# Nanobody variants against UPF0301 protein EFL95_06340

The target is UPF0301 protein EFL95_06340 from Actinomycetes, or possibly one domain of it. Its site combines leucine-rich strands with loops bearing several acidic side chains.

Target sequence: MEPVAGSLLVAAPTLADPNFARTIVLLLDAGNDGALGVVLNRPTELAVSSVLEPWAEVVSGPDVLFQGGPVETDSALAVADVAESWAEGEEPVGWRRVFASTGLVDLDAPVELLAPAFSSLRIFAGYAGWSAGQLEDEIAEGAWYVVPAEAGDPFLDDPSGLWSTVLRRQGGQLAMLATMPAEPGLN

Starting nanobody (VHH): EVQLVESGGGVVQPGGSLRLSCAASGFPVRYREMHWVRQAPGKGPEWVSSIQGFDGDTLYADSVKGRFTISRDNSKNTLYLQMNSLRPEDTALYYCARTKHLPFEFSRDPSSFGYSSQGTLVTVSS

The two are predicted to dock like this:
């Protein structure tokens, strides 16, 4: 699958980089100039109320920041799900579609203006970035599997099983990777 | 630490040209929509131009369209504004800016930008 906005990058079991081992990355933008994404399955212990208090009652549980990646870790990004009844090309104020009913949120706008449109919301500290050609090279080297996202993927209450769940739902060889132990000699 | 440091201002005659630079540190400009903003003496800030992250698509205020060109050099992490056919009404403090949180912009209202440079004065006088 070609990496585009709305794709998931699934870290291969052999990817050892501590920033990305066993991660699922949602691509927010991807093209010839590079790519940007957020890691979906690394919640932190930092409460949303402690850094973005107006948003604390709006985020999907848990109400903590998620570690979105190693770039600009003191900045925040947010994604939200909206009702799919929105017409093509129409978007709520302060929301920009990434895929299906999931899009980016303007955290600089007043929460009370934006929040009524959102059914789910997740806030990330930092993001993952790839320069031109870099992501394609990493995929060709086998570091990432590229699969479609599903609308609920960013908003799980407990994302600890997300990596295995995403692999299992693909079937075939990818589903078999979800059942393999982290150390092959232990079975 | 996010820092934006601009340079290139000065005094020019009407019809002249200047090129402004904005060196960024603490973040990669390639992932961010970046802006030029100007503030004439005694006036509020006015958005001038933007360059989007990734594809580098550009936007201009009507007052500068066709005369100003925004660009960037990702390898130097630097934003530029080429100003041609300058007019006396272009006299202002020019600064570069970005939002605090988002790599993508929903609004180009200068009051929404969380980080800005200090500004460089451009004076257009005969």
């Amino acid at each position: 699958m070609e990496p585009v906005a709305g794709s998931l990058l699934v870290a291969a079991p052999t990817l050892a980089d501590p920033n990305f081992a066993r991660t699922i990355v949602l691509l927010l933008d991807a093209g010839n100039d590079g790519a940007l994404g957020v890691v979906l399955n690394r919640p932190t212990e930092l409460a949303v109320s402690s850094v973005l208090e107006p948003w604390a009652e709006v985020v999907s549980g848990p109400d903590v920041l998620f570690q979105g990646g190693p770039v600009e870790t003191d900045s925040a990004l947010a994604v939200a799900d909206v009702a799919e009844s929105w017409a093509e090309g129409e978007e709520p104020v302060g929301w920009r579609r990434v895929f299906a009913s999931t899009g980016l949120v303007d955290l600089d706008a007043p929460v009370e203006l934006l929040a009524p449109a959102f059914s789910s919301l997740r806030i990330f500290a930092g993001y993952a970035g790839w320069s031109a050609g870099q992501l394609e090279d990493e995929i060709a080297e086998g570091a990432w599997y590229v699969v479609p996202a599903e609308a609920g993927d960013p908003f799980l209450d407990d994302p600890s099983g997300l990596w295995s769940t995403v692999l299992r739902r693909q079937g075939g060889q990818l589903a078999m990777l979800a059942t393999m132990p982290a150390e092959p000699g232990l079975n | 630490e996010v820092q934006l440091v601009e340079s290139g201002g000065g005094v020019v005659q009407p019809g002249g040209s200047l090129r402004l630079s904005c060196a960024a540190s603490g973040f990669p400009v390639r992932y961010r929509e970046m802006h030029w903003v100007r503030q004439a003496p005694g006036k509020g800030p006015e958005w001038v131009s933007s360059i989007q992250g990734f594809d580098g698509d550009t936007l201009y205020a009507d007052s500068v369209k066709g005369r100003f060109t925004i660009s960037r050099d990702n390898s130097k992490n630097t934003l530029y504004l080429q100003m041609n056919s300058l007019r006396p009404e272009d006299t202002a403090l020019y600064y570069c800016a970005r939002t605090k949180h988002l790599p993508f912009e929903f609004s180009r209202d200068p009051s929404s930008f969380g980080y800005s440079s200090q500004g460089t004065l451009v004076t257009v006088s005969s």

All structures and binding changes here are computed predictions, not observations. Numbering is sequential along each chain and follows no antibody scheme. Each round modifies, and is compared with, the template: the best design so far.

## Round 1

Together, Y31N, F54Q and H101M are predicted to weaken binding. Three ring-bearing side chains leave the binding loops, but neither this variant nor the start docks reliably, so contacts cannot explain the result.

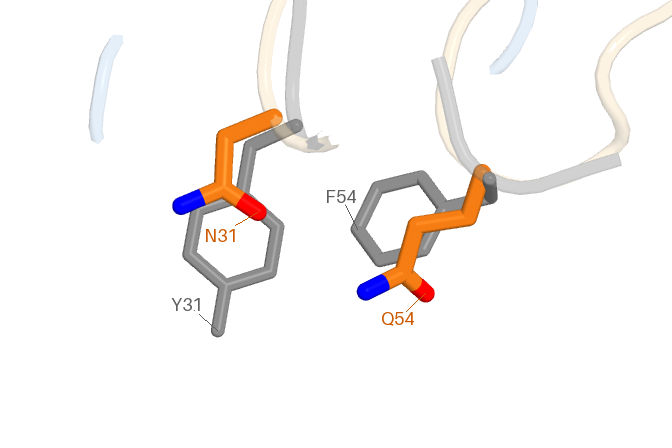
Y31N and F54Q, with the old binder overlaid on the new pose, old side chains gray and new ones orange; target residues, blue elsewhere, are too distant to draw. These views use one predicted model apiece and draw its polar contacts as dashes; a bond that most other predictions lack is treated as absent in the text.

## Round 2

Where F54D and F106R are made, modelled affinity slips. Two binder phenylalanines become charged, possibly costing useful hydrophobic surface, though the pose remains uncertain.

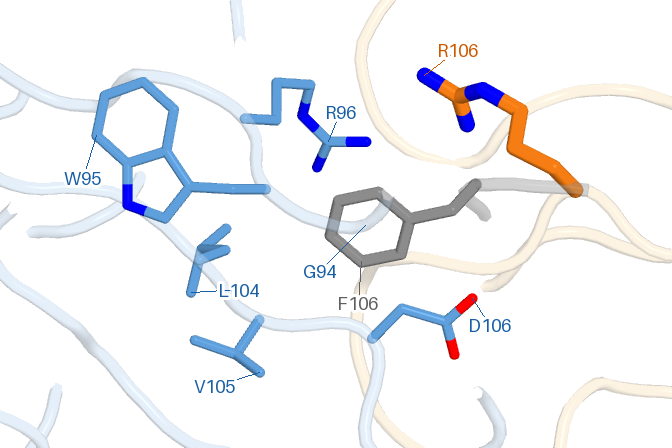
F106R beside target Gly94, Trp95, Arg96 and Asp106.

## Round 3

Predicted binding after G26A, F27N and P103Y: reduced. Replacing glycine and proline could reshape the binder's first and third loops, but there is no dependable pose to check this against.

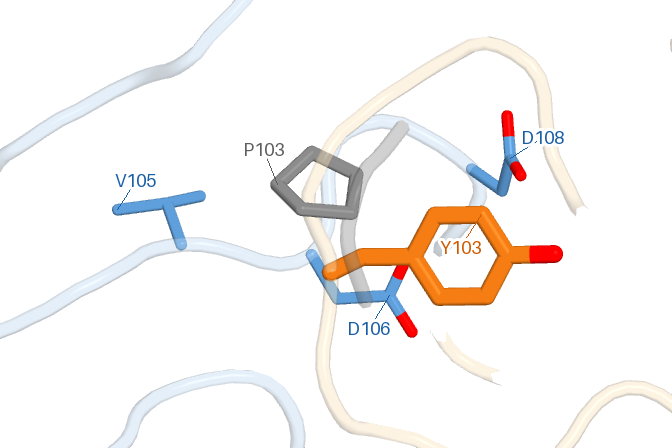
P103Y, overlaid on the new pose, beside target Val105, Asp106 and Asp108.

## Round 4

The expected effect of F54Y with H101Q is weaker binding. The binder gains a hydroxyl and trades an imidazole for an amide; where either sits on the target is unresolved.

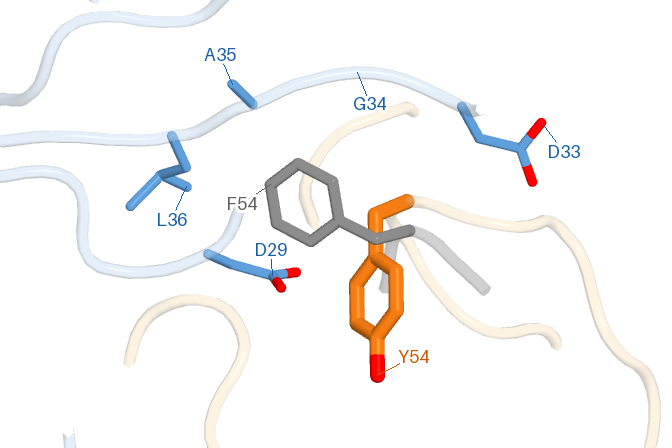
F54Y beside target Asp29, Asp33 and Leu36.

## Round 5

With R30N, H101L and F106E, computed affinity falls. A more negative binder may suit this acidic target poorly, although no trustworthy contacts support that inference. The start remains the template.

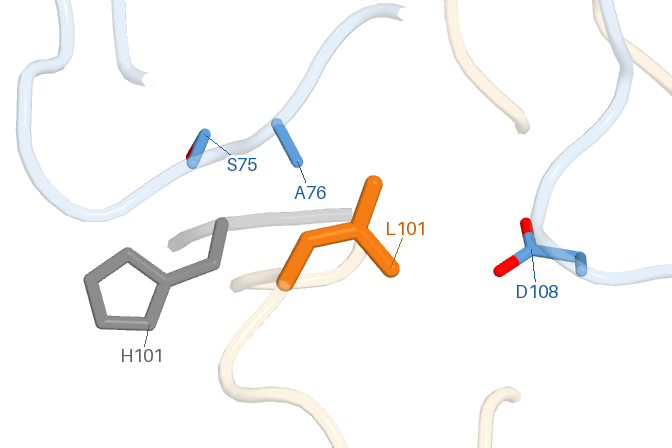
H101L, overlaid on the new pose, beside target Ser75, Ala76 and Asp108.

## Round 6

Predicted binding after E105S and F106R: greatly improved. The binder now has a credible pose. Its Ser105 rests against target Asp108 and hydrogen-bonds to it, while its Arg106 makes a backbone hydrogen bond with target Asp106. Removing an acid and adding a base plausibly suits these aspartates, though neither replacement is tested alone. Both enter the template.

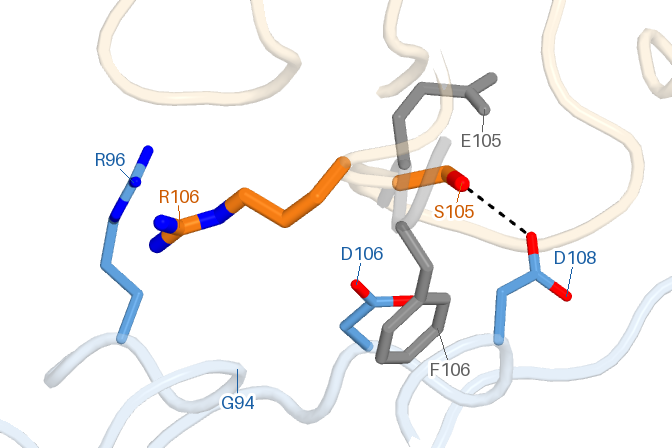
E105S and F106R, overlaid on the new pose, beside target Arg96, Asp106 and Asp108.

## Round 7

E33S, G53A and L102I together strengthen modelled binding greatly. Binder Leu102 lay against target Leu77 and Tyr127, pairing backbones with Ala76; Ile102 instead meets target Leu107 and Asp108. Binder Phe54 moves from target Leu28 to Leu36 and Leu77. Binder positions 33 and 53 make no lasting contact, so any contribution is probably indirect. All three replacements carry forward.

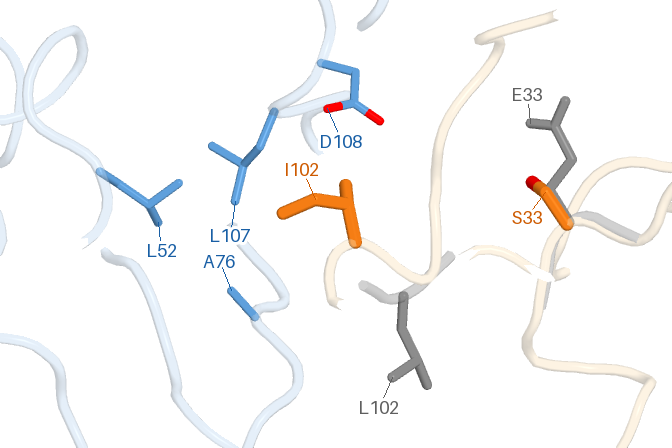
L102I and E33S, overlaid on the new pose, with target Leu52, Ala76, Leu107 and Asp108.

## Round 8

Where A53G, H101Y and P103G are made, predicted affinity climbs. Binder His101 hydrogen-bonded to the backbone of target Asp74 and Ala76; Tyr101 lies against target Leu52, Leu107 and Asp108, perhaps burying more hydrophobic surface. Binder Gly103 gives up proline's contacts with target Ser75 and Leu77, where binder Ile102 now sits.

Binder Thr99 and Lys100 gain hydrogen bonds to target Asp108 and Ser75 respectively, while the restored Gly53 has no steady partner. This becomes the template.

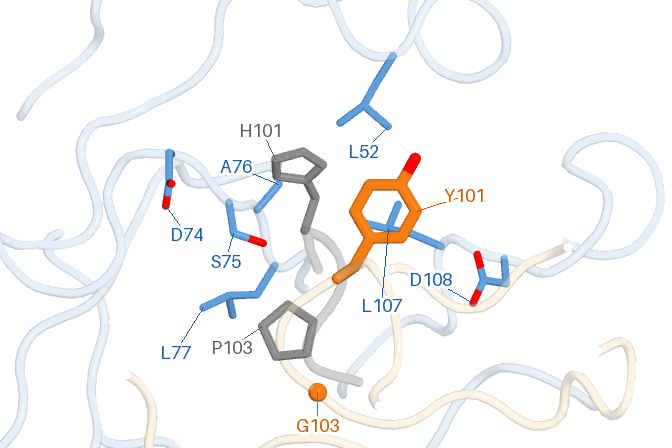
H101Y and P103G beside target Leu52, Asp74, Leu77 and Leu107.

## Round 9

Computed binding after Y101G and S107G: sharply reduced. Binder Gly101 only grazes target Ala76, and the hydrogen bonds from binder Thr99 and Lys100 disappear. Since binder Ser107 made little contact, the missing ring is the likelier cause. The template stands.

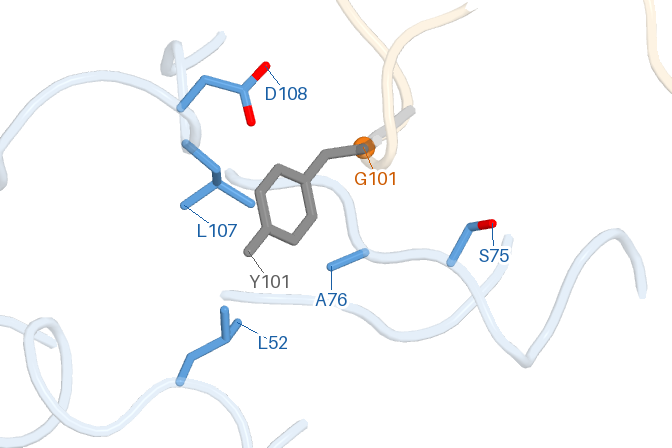
Y101G beside target Leu52, Ala76, Leu107 and Asp108.

## Round 10

P28A and Q52S are predicted to leave binding about as it is. Binder position 28 skims target Glu72 and Tyr127 either way. Binder Ser52 hydrogen-bonds to target Arg96, which glutamine only brushed, but binder Arg98 loses its salt bridge to target Glu72. These changes may cancel, and neither replacement is kept.

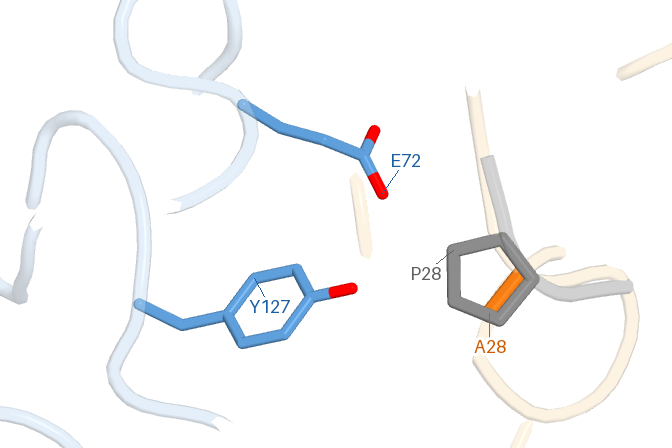
P28A beside target Glu72 and Tyr127.

## Round 11

With R98K, S105R and S107R, modelled affinity drops steeply. Binder Lys98 loses arginine's salt bridge to target Glu72. Binder Arg105 contacts target Asp106 and Ala109, and the hydrogen bonds from binder positions 99 and 105 to target Asp108 vanish. A new salt bridge from binder Arg107 to that aspartate apparently cannot compensate. The template stays.

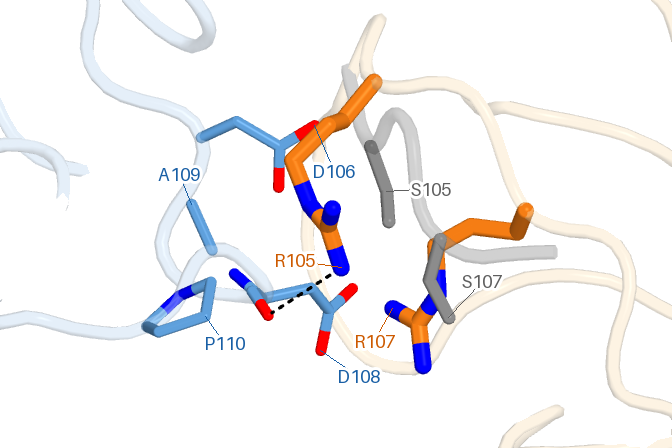
S105R and S107R beside target Asp106, Asp108 and Ala109.

## Round 12

Expected binding after Q52V and Y101H: reduced. The smaller, more polar binder His101 keeps target Leu107 but loses Leu52 and Asp108. Binder Val52 forfeits only a glancing contact with target Arg96, so position 101 probably matters more. Neither replacement is kept.

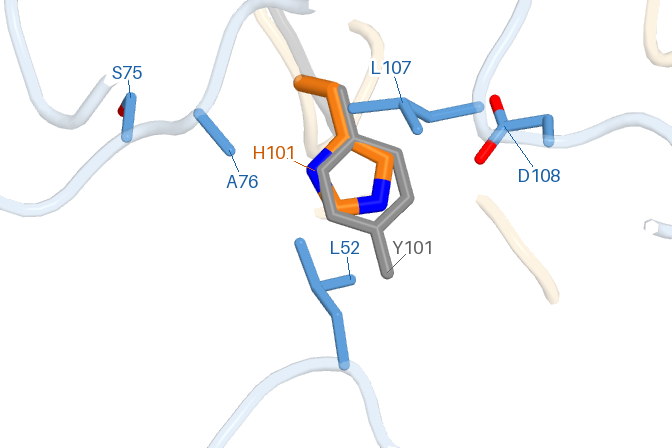
Y101H beside target Leu52, Leu107 and Asp108.

## Round 13

What I102L and S105E do to predicted binding is weaken it severely. Binder Glu105 puts a negative charge beside target Asp108, where serine offered a hydrogen bond. Binder Leu102 retains target Ala76, Leu77 and Tyr127 but loses Ser75. Repulsion is a likely cause, although leucine's different branching may contribute. The template is unchanged.

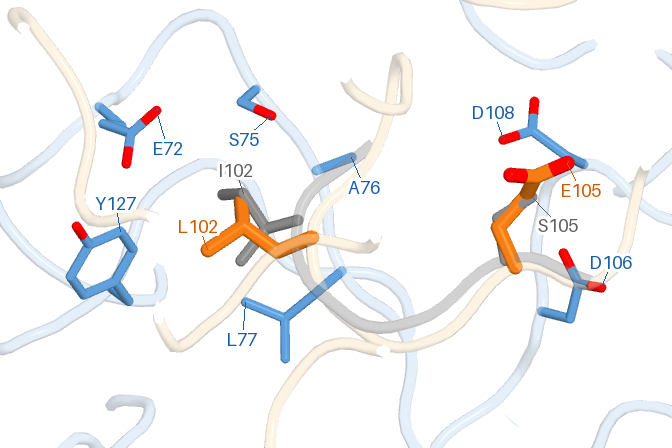
I102L and S105E beside target Ser75, Leu77, Asp108 and Tyr127.

## Round 14

Where P28N and I102V are made, computed affinity is roughly preserved. Binder Val102 covers less than isoleucine but still pairs backbones with target Ala76 and touches Leu77 and Tyr127, which seems sufficient. Binder position 28 stays peripheral. The template is retained.

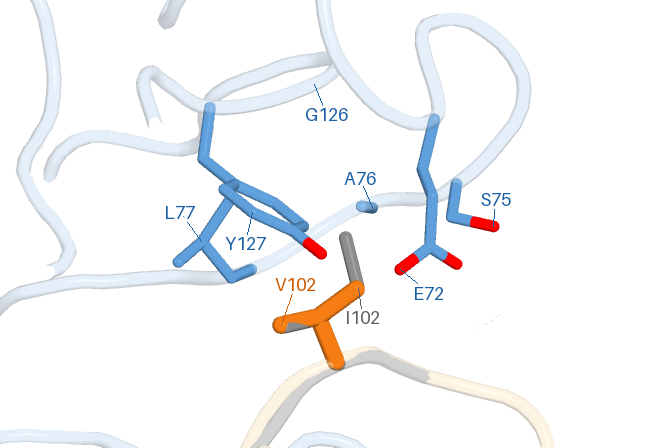
I102V beside target Ala76, Leu77 and Tyr127.

## Round 15

Modelled binding after F54Y and F104M: reduced. Binder Phe54 touched target Leu28, Asp29, Leu36 and Leu104; Tyr54 keeps only Leu104, perhaps because its hydroxyl fits the greasy patch poorly. Binder Met104 loses target Leu104 while keeping phenylalanine's other partners. Either replacement could be responsible, and both are dropped.

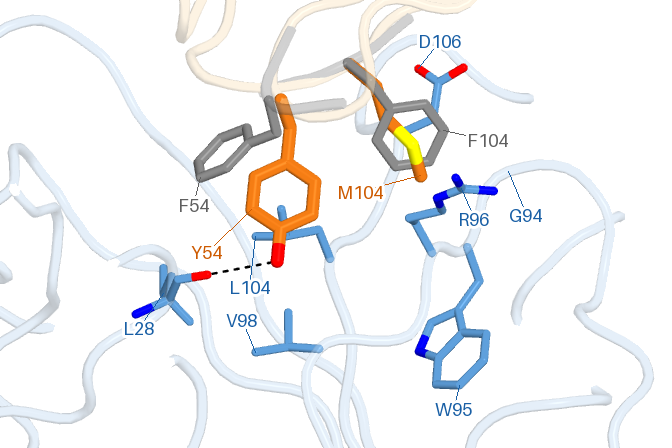
F104M and F54Y beside target Leu28, Trp95, Arg96 and Leu104.

## Round 16

P28A, Y101I and I102F are expected to weaken binding greatly. Binder Ile101 no longer reaches target Leu52, and the bulkier binder Phe102 trades target Ser75 for Leu36. Binder Thr99 and Lys100 lose their hydrogen bonds. As P28A was tolerated in round 10, a poorer fit of the third loop is the likelier explanation. The template stands.

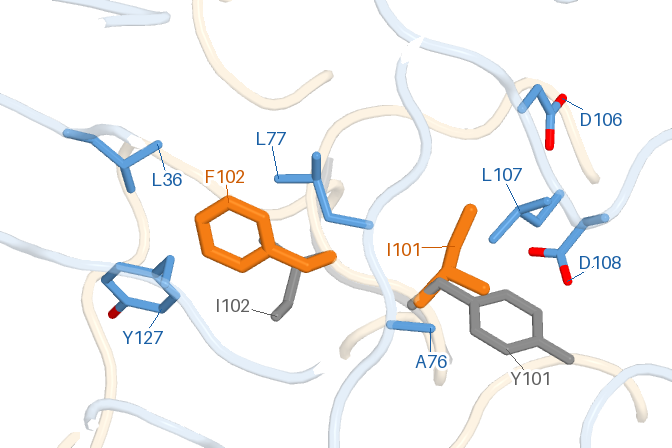
I102F and Y101I beside target Leu36, Leu77, Leu107 and Tyr127.

## Round 17

With Y101F, I102V and S107N, predicted affinity holds about level. Binder Phe101 keeps tyrosine's partners and adds target Ala76, suggesting that the hydroxyl is dispensable. Binder Val102 behaves as in round 14, and Asn107 leans on target Asp108, which serine only grazed. The template stays.

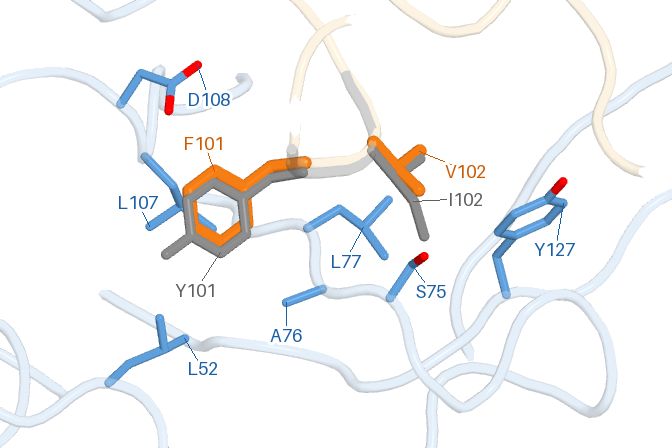
I102V and Y101F beside target Leu52, Ala76, Leu77 and Leu107.

## The best design

The round 8 variant ranks best, with predicted binding far above the start. It carries E33S, H101Y, L102I, P103G, E105S and F106R.

Final sequence: EVQLVESGGGVVQPGGSLRLSCAASGFPVRYRSMHWVRQAPGKGPEWVSSIQGFDGDTLYADSVKGRFTISRDNSKNTLYLQMNSLRPEDTALYYCARTKYIGFSRSRDPSSFGYSSQGTLVTVSS

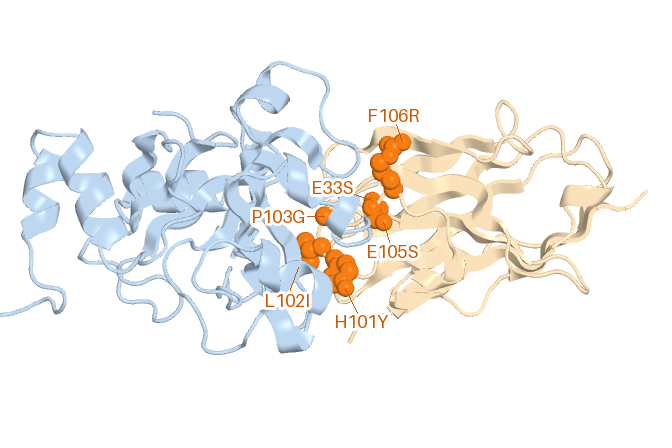
The whole complex, with the target pale blue, the binder pale orange and side chains that differ from the start as orange spheres.

## What this target wants

The predictions favor a hydrophobic core built from the binder's second and third loops. Position 101 suits tyrosine or phenylalanine against target Leu52 and Leu107, and position 102 suits beta-branched isoleucine or valine against target Leu77 and Tyr127. Phenylalanines at binder positions 54 and 104 cover the target's Leu28–Leu36 patch and its Gly94–Arg96 stretch respectively.

Around this core, they favor well-placed partners for the target's acids: binder Arg30 and Tyr31 for Asp29, binder Arg32 and Arg98 for Glu72, and the small hydroxyl side chains of binder Thr99 and Ser105 for Asp108. Binder Arg106 adds a backbone hydrogen bond with target Asp106, and binder Asp55 pairs with target Arg96. Binder position 28 appears tolerant.

The binder features to avoid, all inferred from combined replacements, are glutamate or arginine at 105, glycine, histidine or isoleucine at 101, leucine or phenylalanine at 102, lysine at 98 and more polar side chains at 54. Extra positive charge does not appear to make up for lost fit.